Designing a minibinder against ribonuclease VapC

The starting design is a helical minibinder of 73 residues that lays its third helix along the bacterial ribonuclease VapC. Every structure and binding outcome here is a computer prediction, with nothing measured in the laboratory.

Target sequence: MRYLLDANVLSEAVRPRPDSGVANWLVQHEAGAAISELTIGEFTKGAFFLPAGPKRKRILAWIADVEAVFDDRLLPLSREVLKTWGQLSGAHETQGRRWPVIDSLLAATALLHDLTIVTRNTADFPPEVRTFNPWKK

Starting design: QDSEDAVAYLLSALRRALRRRANDGVDESEALASVFESLVEFVEPVGLSDDDRFELFMEFFVIVFRLRRRRRR

In silico complex, binder last:
């Protein structure tokens, strides 16, 4: 296990016209990739932007499929992650540096498991964590 | 209706092609990337709606993830 996917990677791969670099990278490297329970929450939030109906139901079914196929690569938002997050955030905030909460929780997960975050928004993560941007221009 | 039938047909053909490549021991990462690129090229002239494309890619990546999970066991 080498990579932790930001939610925007899987979201991009299933767009009607996905970025080819993202989709090809994901096909080639997903065997070593994990997702966080945060990402399931983010997908569920996205599904609930749609009104109740068949489209929302289909997206919720897809989220369930993602949970099932990732299995042991679906990393929990554990006490250990939260303690790592508190250390990371506290140390940086005393120096006036802040990151979005979801991104800093993902960073803490990556640090705990020694993973590289795959994301579009590498600047949104603290320097302690390795990042990689599969969007090619 | 006809576009839904086309998506179901493409997914069935895709599942068969991916299973055959996995059984033949071909470099699966390269084969999957090639199949994905071919899929993108084929759906454009078919004229699938954005909703049908979304459905197709959702199913494609579940197939990819399931094949990789099987091999890891």
């Amino acid at each position: 296990m080498r990579y932790l996917l930001d939610a925007n990677v899987l979201s991009e791969a299933v767009r009607p016209r996905p970025d080819s670099g993202v989709a090809n990278w994901l096909v080639q490297h997903e065997a070593g990739a994990a997702i966080s329970e945060l990402t399931i929450g983010e997908f569920t939030k996205g599904a609930f932007f749609l009104p109740a109906g068949p489209k929302r139901k289909r997206i919720l079914a897809w989220i369930a499929d993602v949970e099932a196929v990732f299995d042991d690569r679906l990393l929990p938002l554990s006490r250990e992650v939260l303690k790592t997050w508190g250390q990371l955030s506290g140390a940086h905030e005393t120096q006036g540096r802040r990151w979005p909460v979801i991104d800093s929780l993902l960073a803490a997960t990556a640090l705990l498991h020694d993973l590289t975050i795959v994301t579009r928004n590498t600047a949104d993560f603290p320097p302690e964590v390795r990042t990689f941007n599969p969007w090619k221009k | 209706q006809d576009s839904e039938d086309a998506v179901a047909y493409l997914l069935s053909a895709l599942r068969r092609a991916l299973r055959r490549r996995a059984n033949d021991g071909v470099d699966e990462s390269e084969a999957l990337a090639s199949v994905f690129e071919s899929l993108v090229e084929f759906v454009e002239p078919v004229g699938l709606s954005d909703d049908d494309r979304f459905e197709l890619f959702m199913e494609f990546f579940v197939i990819v993830f399931r094949l990789r999970r099987r091999r890891r066991r």

On that helix, Phe54, Phe57, Met58, Phe61 and Phe65 cover a largely nonpolar target surface that includes Leu10, Ala13, Val14, Leu26 and Trp62. Acidic binder residues near one end pair with the target's Arg17, Lys55 and Arg58, while arginines near the other meet its Glu30, Asp71 and Asp72. The binder's second helix contributes Phe36, against target Ala23. Each round makes replacements in the best design so far, called the reference, and is compared with it.

1. On the third helix, Phe54 touches target Val14 and Ile59, and Phe65 touches target Leu10, Leu26, Glu30, Val69 and Phe70. How do F54W and F65V affect affinity? Predicted affinity decreases, and the starting design remains the reference. The variant cannot be placed reliably on the target. Valine may be too short to fill the space the ring occupied, though the bulkier tryptophan could also contribute.

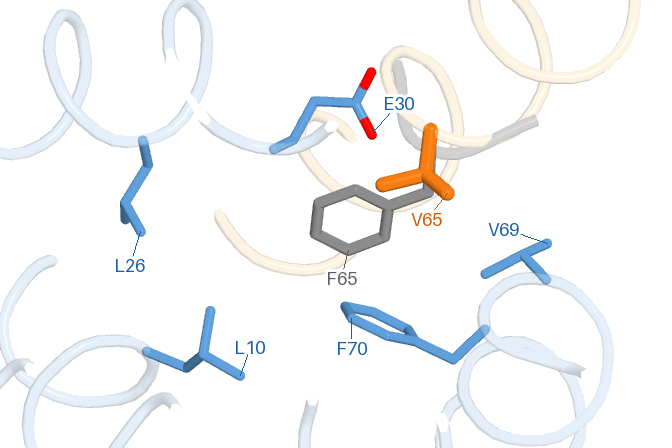
F65V near target Leu10, Leu26, Val69 and Phe70, with the old side chain gray, the new one orange and target residues blue. These views use one predicted model apiece and draw its polar contacts as dashes; the text goes by what most predictions agree on, which may be fewer bonds.

2. Binder Glu44 grazes target Arg17, while Phe61 sits among target Ala13, Ala23, Leu26 and Val27. Do E44N and F61I make a stronger binder or a weaker one? A weaker one, by prediction, so neither is kept. No dependable arrangement emerges. Isoleucine, branched close to the backbone, may cover this patch less well than a flat ring, but its effect cannot be separated from the lost charge at 44.

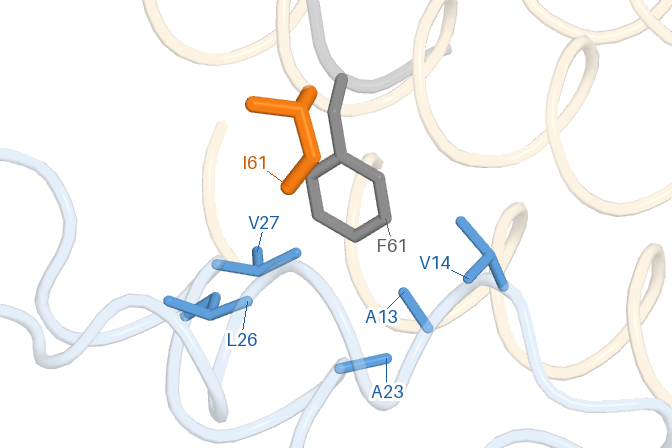
F61I beside target Ala13, Ala23, Leu26 and Val27.

3. Ala33, on the binder's second helix, only just reaches target Val27, and Ile63, on the third, has no lasting target contact. What are A33M and I63T likely to do to binding? They are predicted to enhance it greatly, and both enter the reference. Met33 lies against target Ala23 and Asn24, and binder Phe36 gains target Pro18, although the third helix gives up some contacts. Since Thr63 stays clear of the target, the likelier cause is methionine's long, flexible side chain widening the interface.

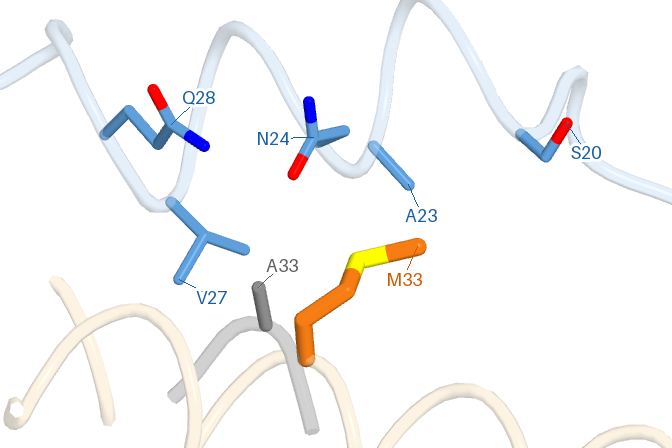
A33M with target Ala23, Asn24 and Val27.

4. Binder Glu44 now forms a salt bridge with target Arg17, as Asp51 does with target Lys55. Is binding up, down or flat with E44R and D51I? Sharply down in the prediction, and the reference stands. Arg44 has no steady partner, and Ile51 rests against target Leu50, Lys55 and Ile59. Binder Asp52 takes over the bridge to Lys55, but this and the new packing apparently cannot repay the loss of two acids facing a basic region.

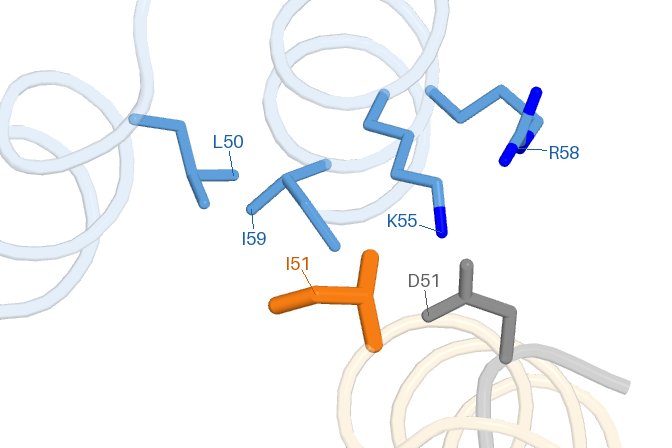
D51I among target Leu50, Lys55, Arg58 and Ile59.

5. Binder Phe65 nestles against target Leu10, Glu30, Val69 and Phe70, and the binder's terminal Arg73 pairs with target Asp71. Is there any benefit from F65Y and R73K? None: the pair is a large predicted liability and is dropped. The modelled placement is too uncertain to read contacts from. Because lysine preserves the charge, suspicion falls on tyrosine's hydroxyl, which would be costly to bury without a hydrogen-bond partner.

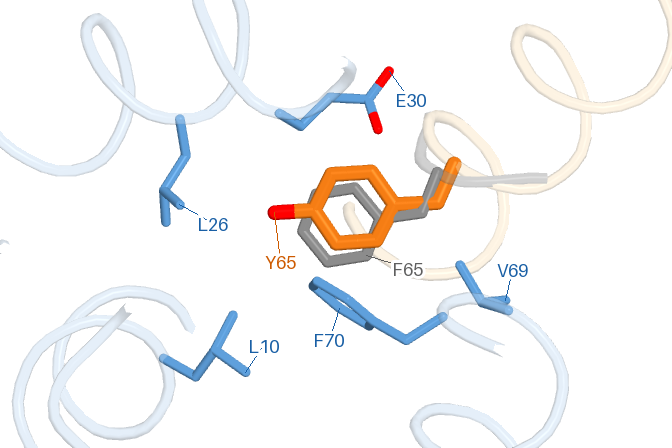
F65Y with target Leu10, Glu30, Val69 and Phe70.

6. Binder Leu32 leans on target Val27, and Val62 on target Asp65. Would L32Y and V62I make the design bind any differently? Yes, it is predicted to bind more strongly, and both are carried forward. Tyr32 keeps the same partner, while Ile62 spans target Trp62, Asp65 and Val66; binder Phe65 loses target Phe70. Isoleucine's extra carbon plausibly fills spare room, though the tyrosine may share the credit.

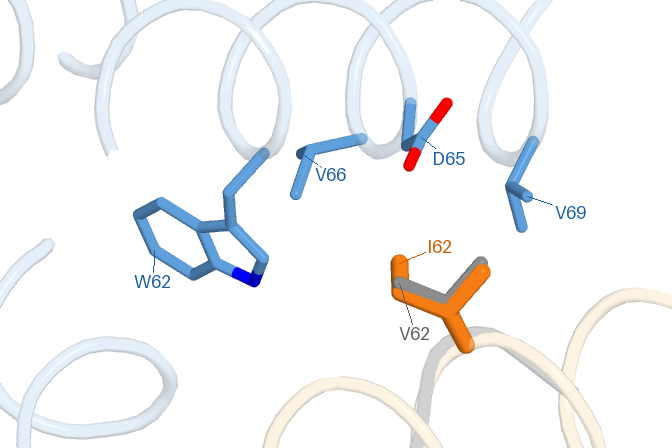
V62I beside target Trp62, Asp65 and Val66.

7. Binder Met58 contacts target Val14 and Trp62, one helical turn from Ile62, which meets target Trp62, Asp65 and Val66. What effect do M58V and I62Y have on affinity? Computed affinity decreases steeply, leaving the reference unchanged. There is no trustworthy bound structure to inspect. Tyrosine may crowd a space that accommodates isoleucine, possibly compounded by the shorter side chain next to it.

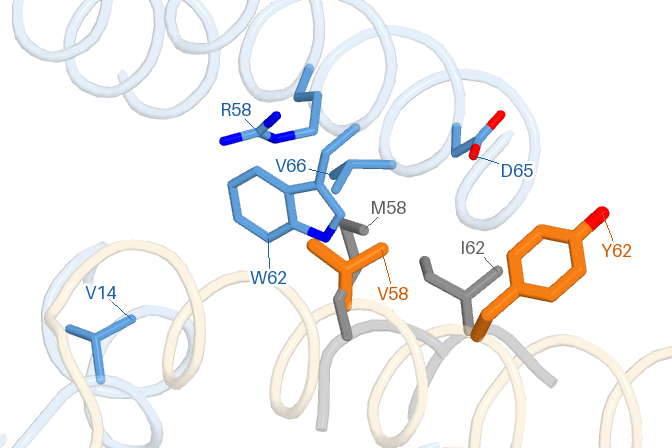
I62Y and M58V near target Val14, Trp62, Asp65 and Val66.

8. Binder Phe36 covers target Pro18 and Ala23, whereas Arg72 only brushes target Ala31. Is the variant with F36A and R72Y stronger or weaker than the reference? It is predicted to be much weaker and is set aside. Its position on the target is unresolved. Alanine removes a ring that links the second helix to the target, which seems more consequential than altering a marginal contact at 72.

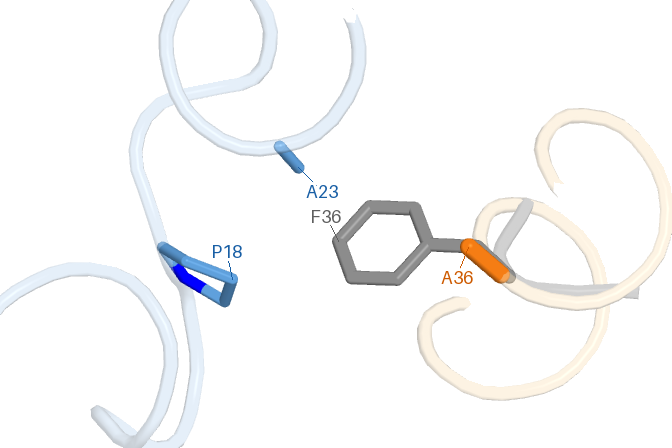
F36A opposite target Pro18 and Ala23.

9. Binder Ser29 touches target Gln28, and Phe61 fits against target Ala13, Ala23 and Leu26. What should be expected of S29K and F61L? They greatly diminish predicted binding, so the reference holds. No convincing complex is found. Leucine is nonpolar but lacks phenylalanine's broad face, and the result echoes round 2, suggesting that shape matters at 61.

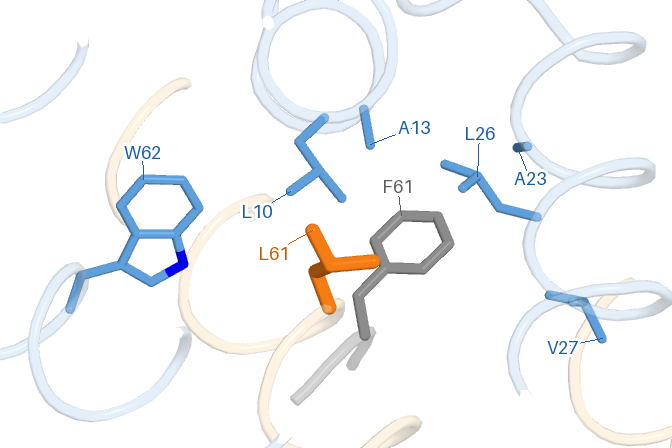
F61L among target Ala13, Ala23, Leu26 and Trp62.

10. Binder Tyr32 rests on target Val27, and Met58 on target Val14 and Trp62. Do Y32L and M58Q send binding up or down, or leave it flat? Down, as modelled, and neither is retained. Leu32 still meets Val27, but Gln58 keeps only Trp62, and binder Ile62 loses target Val66. A polar amide probably suits this greasy spot less well, although undoing the tyrosine from round 6 may also cost something.

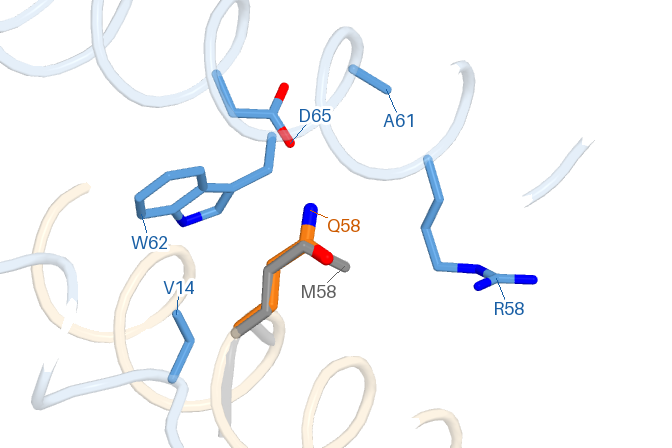
M58Q with target Val14, Arg58 and Trp62.

11. Binder Asp50 lies against target Pro16, and binder Arg73 skims target Asp71. Does binding gain anything from D50I and R73Y? No, they are a predicted liability and are left behind. Ile50 keeps the proline contact, while Tyr73 finds no steady partner. The contacts explain little, but each replacement removes a charge near an opposite one, on target Arg17 or Asp71, which may weaken longer-range attraction.

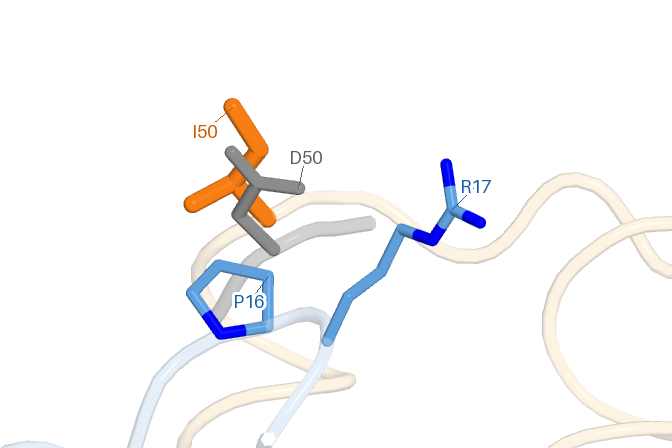
D50I next to target Pro16 and Arg17.

12. Binder Asp51 bridges to target Lys55, and Met58 touches target Val14 and Trp62. Would binding differ with D51S and M58V? Essentially not, according to the prediction, and the reference stays. Ser51 hydrogen-bonds to target Arg58, perhaps offsetting the lost salt bridge, and Val58 retains both of methionine's partners. A smaller nonpolar residue thus seems tolerable at 58, which points toward I62Y as the main problem in round 7.

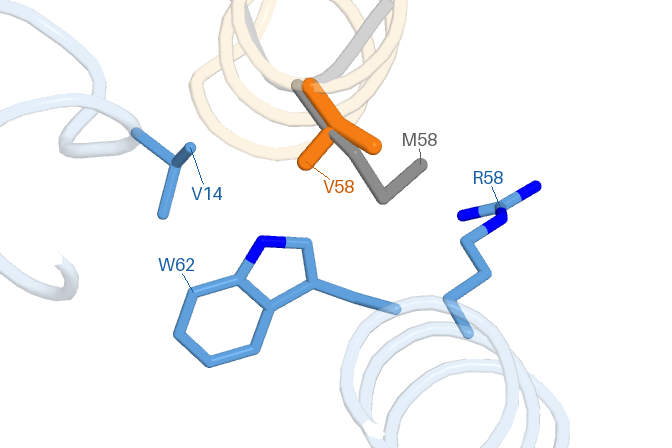
M58V facing target Val14, Arg58 and Trp62.

13. Binder Phe54 sits on target Val14 and Ile59, while Arg69 touches target Val69 and pairs with target Asp71. How does affinity respond to F54R and R69K? Predicted affinity increases, giving a new reference. Arg54 lies along target Val14 and Pro16 and hydrogen-bonds to the Val14 backbone. Lys69 keeps the salt bridge and bonds to the backbone of target Ala68. Both side chains combine a nonpolar stem with a charged tip, which may suit sites with accessible backbone; either could account for the gain.

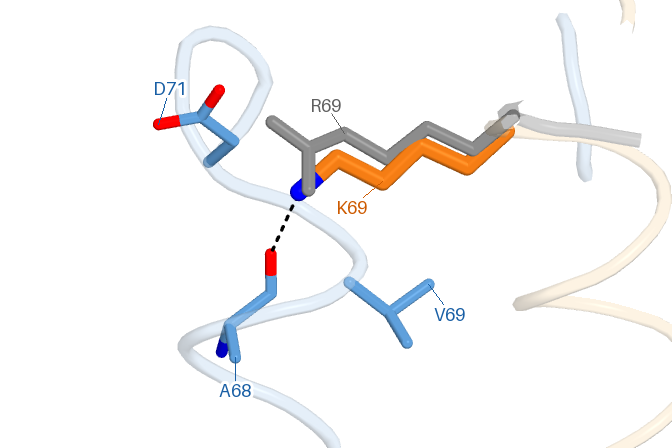
R69K beside target Ala68, Val69 and Asp71.

14. Binder Ser29 contacts target Gln28, and Arg68 hydrogen-bonds to the backbone of target Val27. Which describes the design with S29K and R68L, a stronger binder or a weaker one? A stronger one in the computation, and both join the reference. Lys29 stretches over target Val27 and Gln28, bonding to the latter's backbone. Leu68 settles against target Glu30, which gains a salt bridge with binder Arg72. These additions may outweigh the packing lost at binder positions 54, 58 and 60. Lysine's presence here also makes F61L the likelier culprit in round 9.

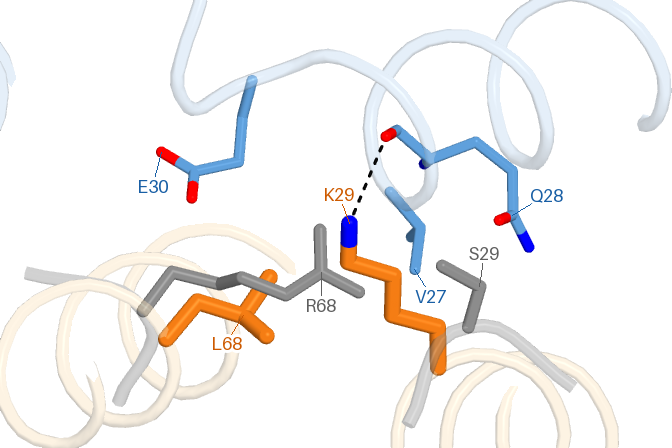
S29K and R68L around target Val27, Gln28 and Glu30.

15. Binder Met58 now touches target Val14, Arg58 and Trp62, and Phe61 still meets target Ala13, Ala23 and Leu26. What are M58E and F61L likely to do? They are expected to diminish binding severely, and are not adopted. The binder has no well-defined placement. Leucine at 61 again accompanies a large loss, and glutamate may bury a charge among nonpolar groups despite the nearby target arginine.

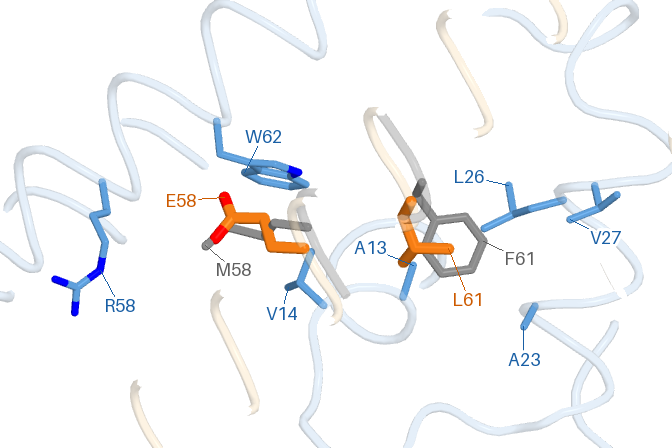
F61L and M58E with target Ala13, Val14, Leu26, Arg58 and Trp62.

16. Binder Phe36 spans target Pro18, Ser20 and Ala23, and Phe65 contacts target Leu10, Glu30 and Val69. With F36R and F65W, is binding up, down or flat? Predicted binding is far down, and the reference is kept. Arg36 holds only Ala23. Trp65 reaches target Leu26, Glu30, Ala33, Val69 and Phe70 but misses Leu10, while binder Met33 and Phe61 lose target Ala23 and Ala13, respectively. The larger ring may shift the binder, the arginine may loosen its second helix, or both.

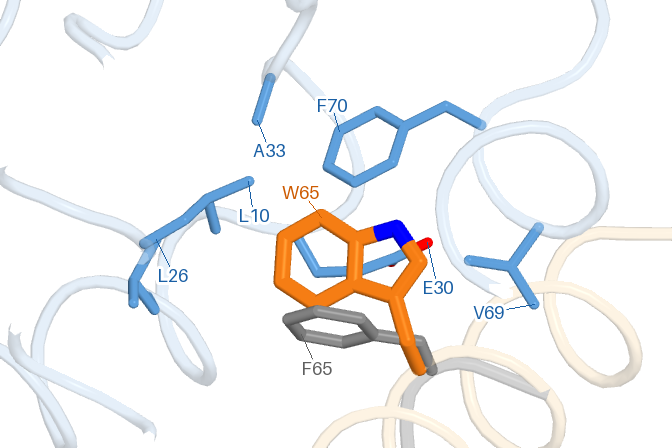
F65W among target Leu10, Leu26, Ala33, Val69 and Phe70.

17. The binder's own Glu30 makes glancing contact with target Gln28, and Met33 lies across target Ala23, Asn24 and Val27. Do E30Q and M33A bring any benefit? None; they are predicted to weaken binding and are discarded. Gln30 remains peripheral, Ala33 hardly reaches the target, and binder Lys29 loses target Val27. Together with round 3, this suggests that methionine's reach is valuable, although it is never changed alone.

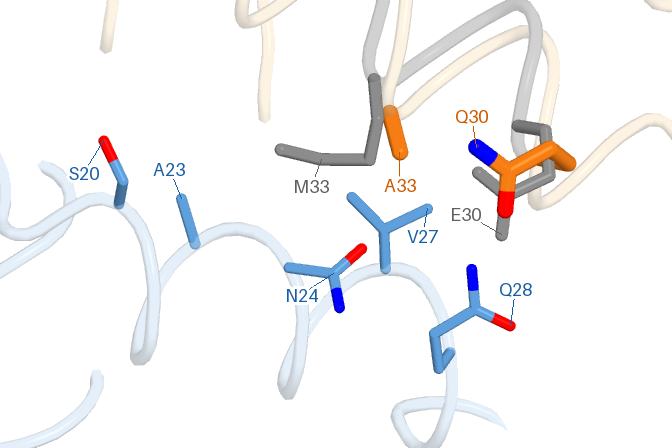
M33A and E30Q near target Ala23, Asn24, Val27 and Gln28.

The best design overall comes from round 14 and carries S29K, L32Y, A33M, F54R, V62I, I63T, R68L and R69K. It is predicted to bind far better than the starting design, with a confidently modelled interface.

Final design: QDSEDAVAYLLSALRRALRRRANDGVDEKEAYMSVFESLVEFVEPVGLSDDDRRELFMEFFITVFRLLKRRRR

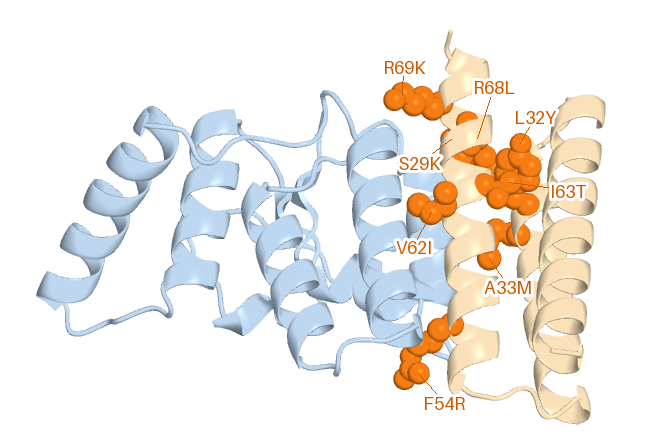
The whole final complex, with the target pale blue, the binder pale orange and side chains that differ from the start as orange spheres.

The predictions favor a closely fitted nonpolar core on the binder's third helix: phenylalanine at 61 against target Ala13, Ala23 and Leu26, and at 65 against target Leu10 and Val69. Beside target Trp62, they favor isoleucine at binder position 62 and a nonpolar residue, methionine or possibly valine, at 58. The second helix broadens the interface, with Lys29, Tyr32, Met33 and Phe36 covering the target between Pro18 and Gln28.

Around that core, they favor complementary charges: acids at binder positions 44, 50 and 55 toward target Arg17 and Arg58, aspartate or perhaps serine at 51, and bases at 69 and 72 toward target Asp71 and Glu30. Binder Arg54 and Leu68 also belong to favored variants.

Because replacements come in pairs, these individual preferences remain inferences. With that caution, the predictions argue against aliphatic substitutes at 61, smaller, larger or more polar residues at 65, tyrosine at 62, polar residues at 58, shortening 33, removing the ring at 36, and trading away the acids at 44 and 51 together.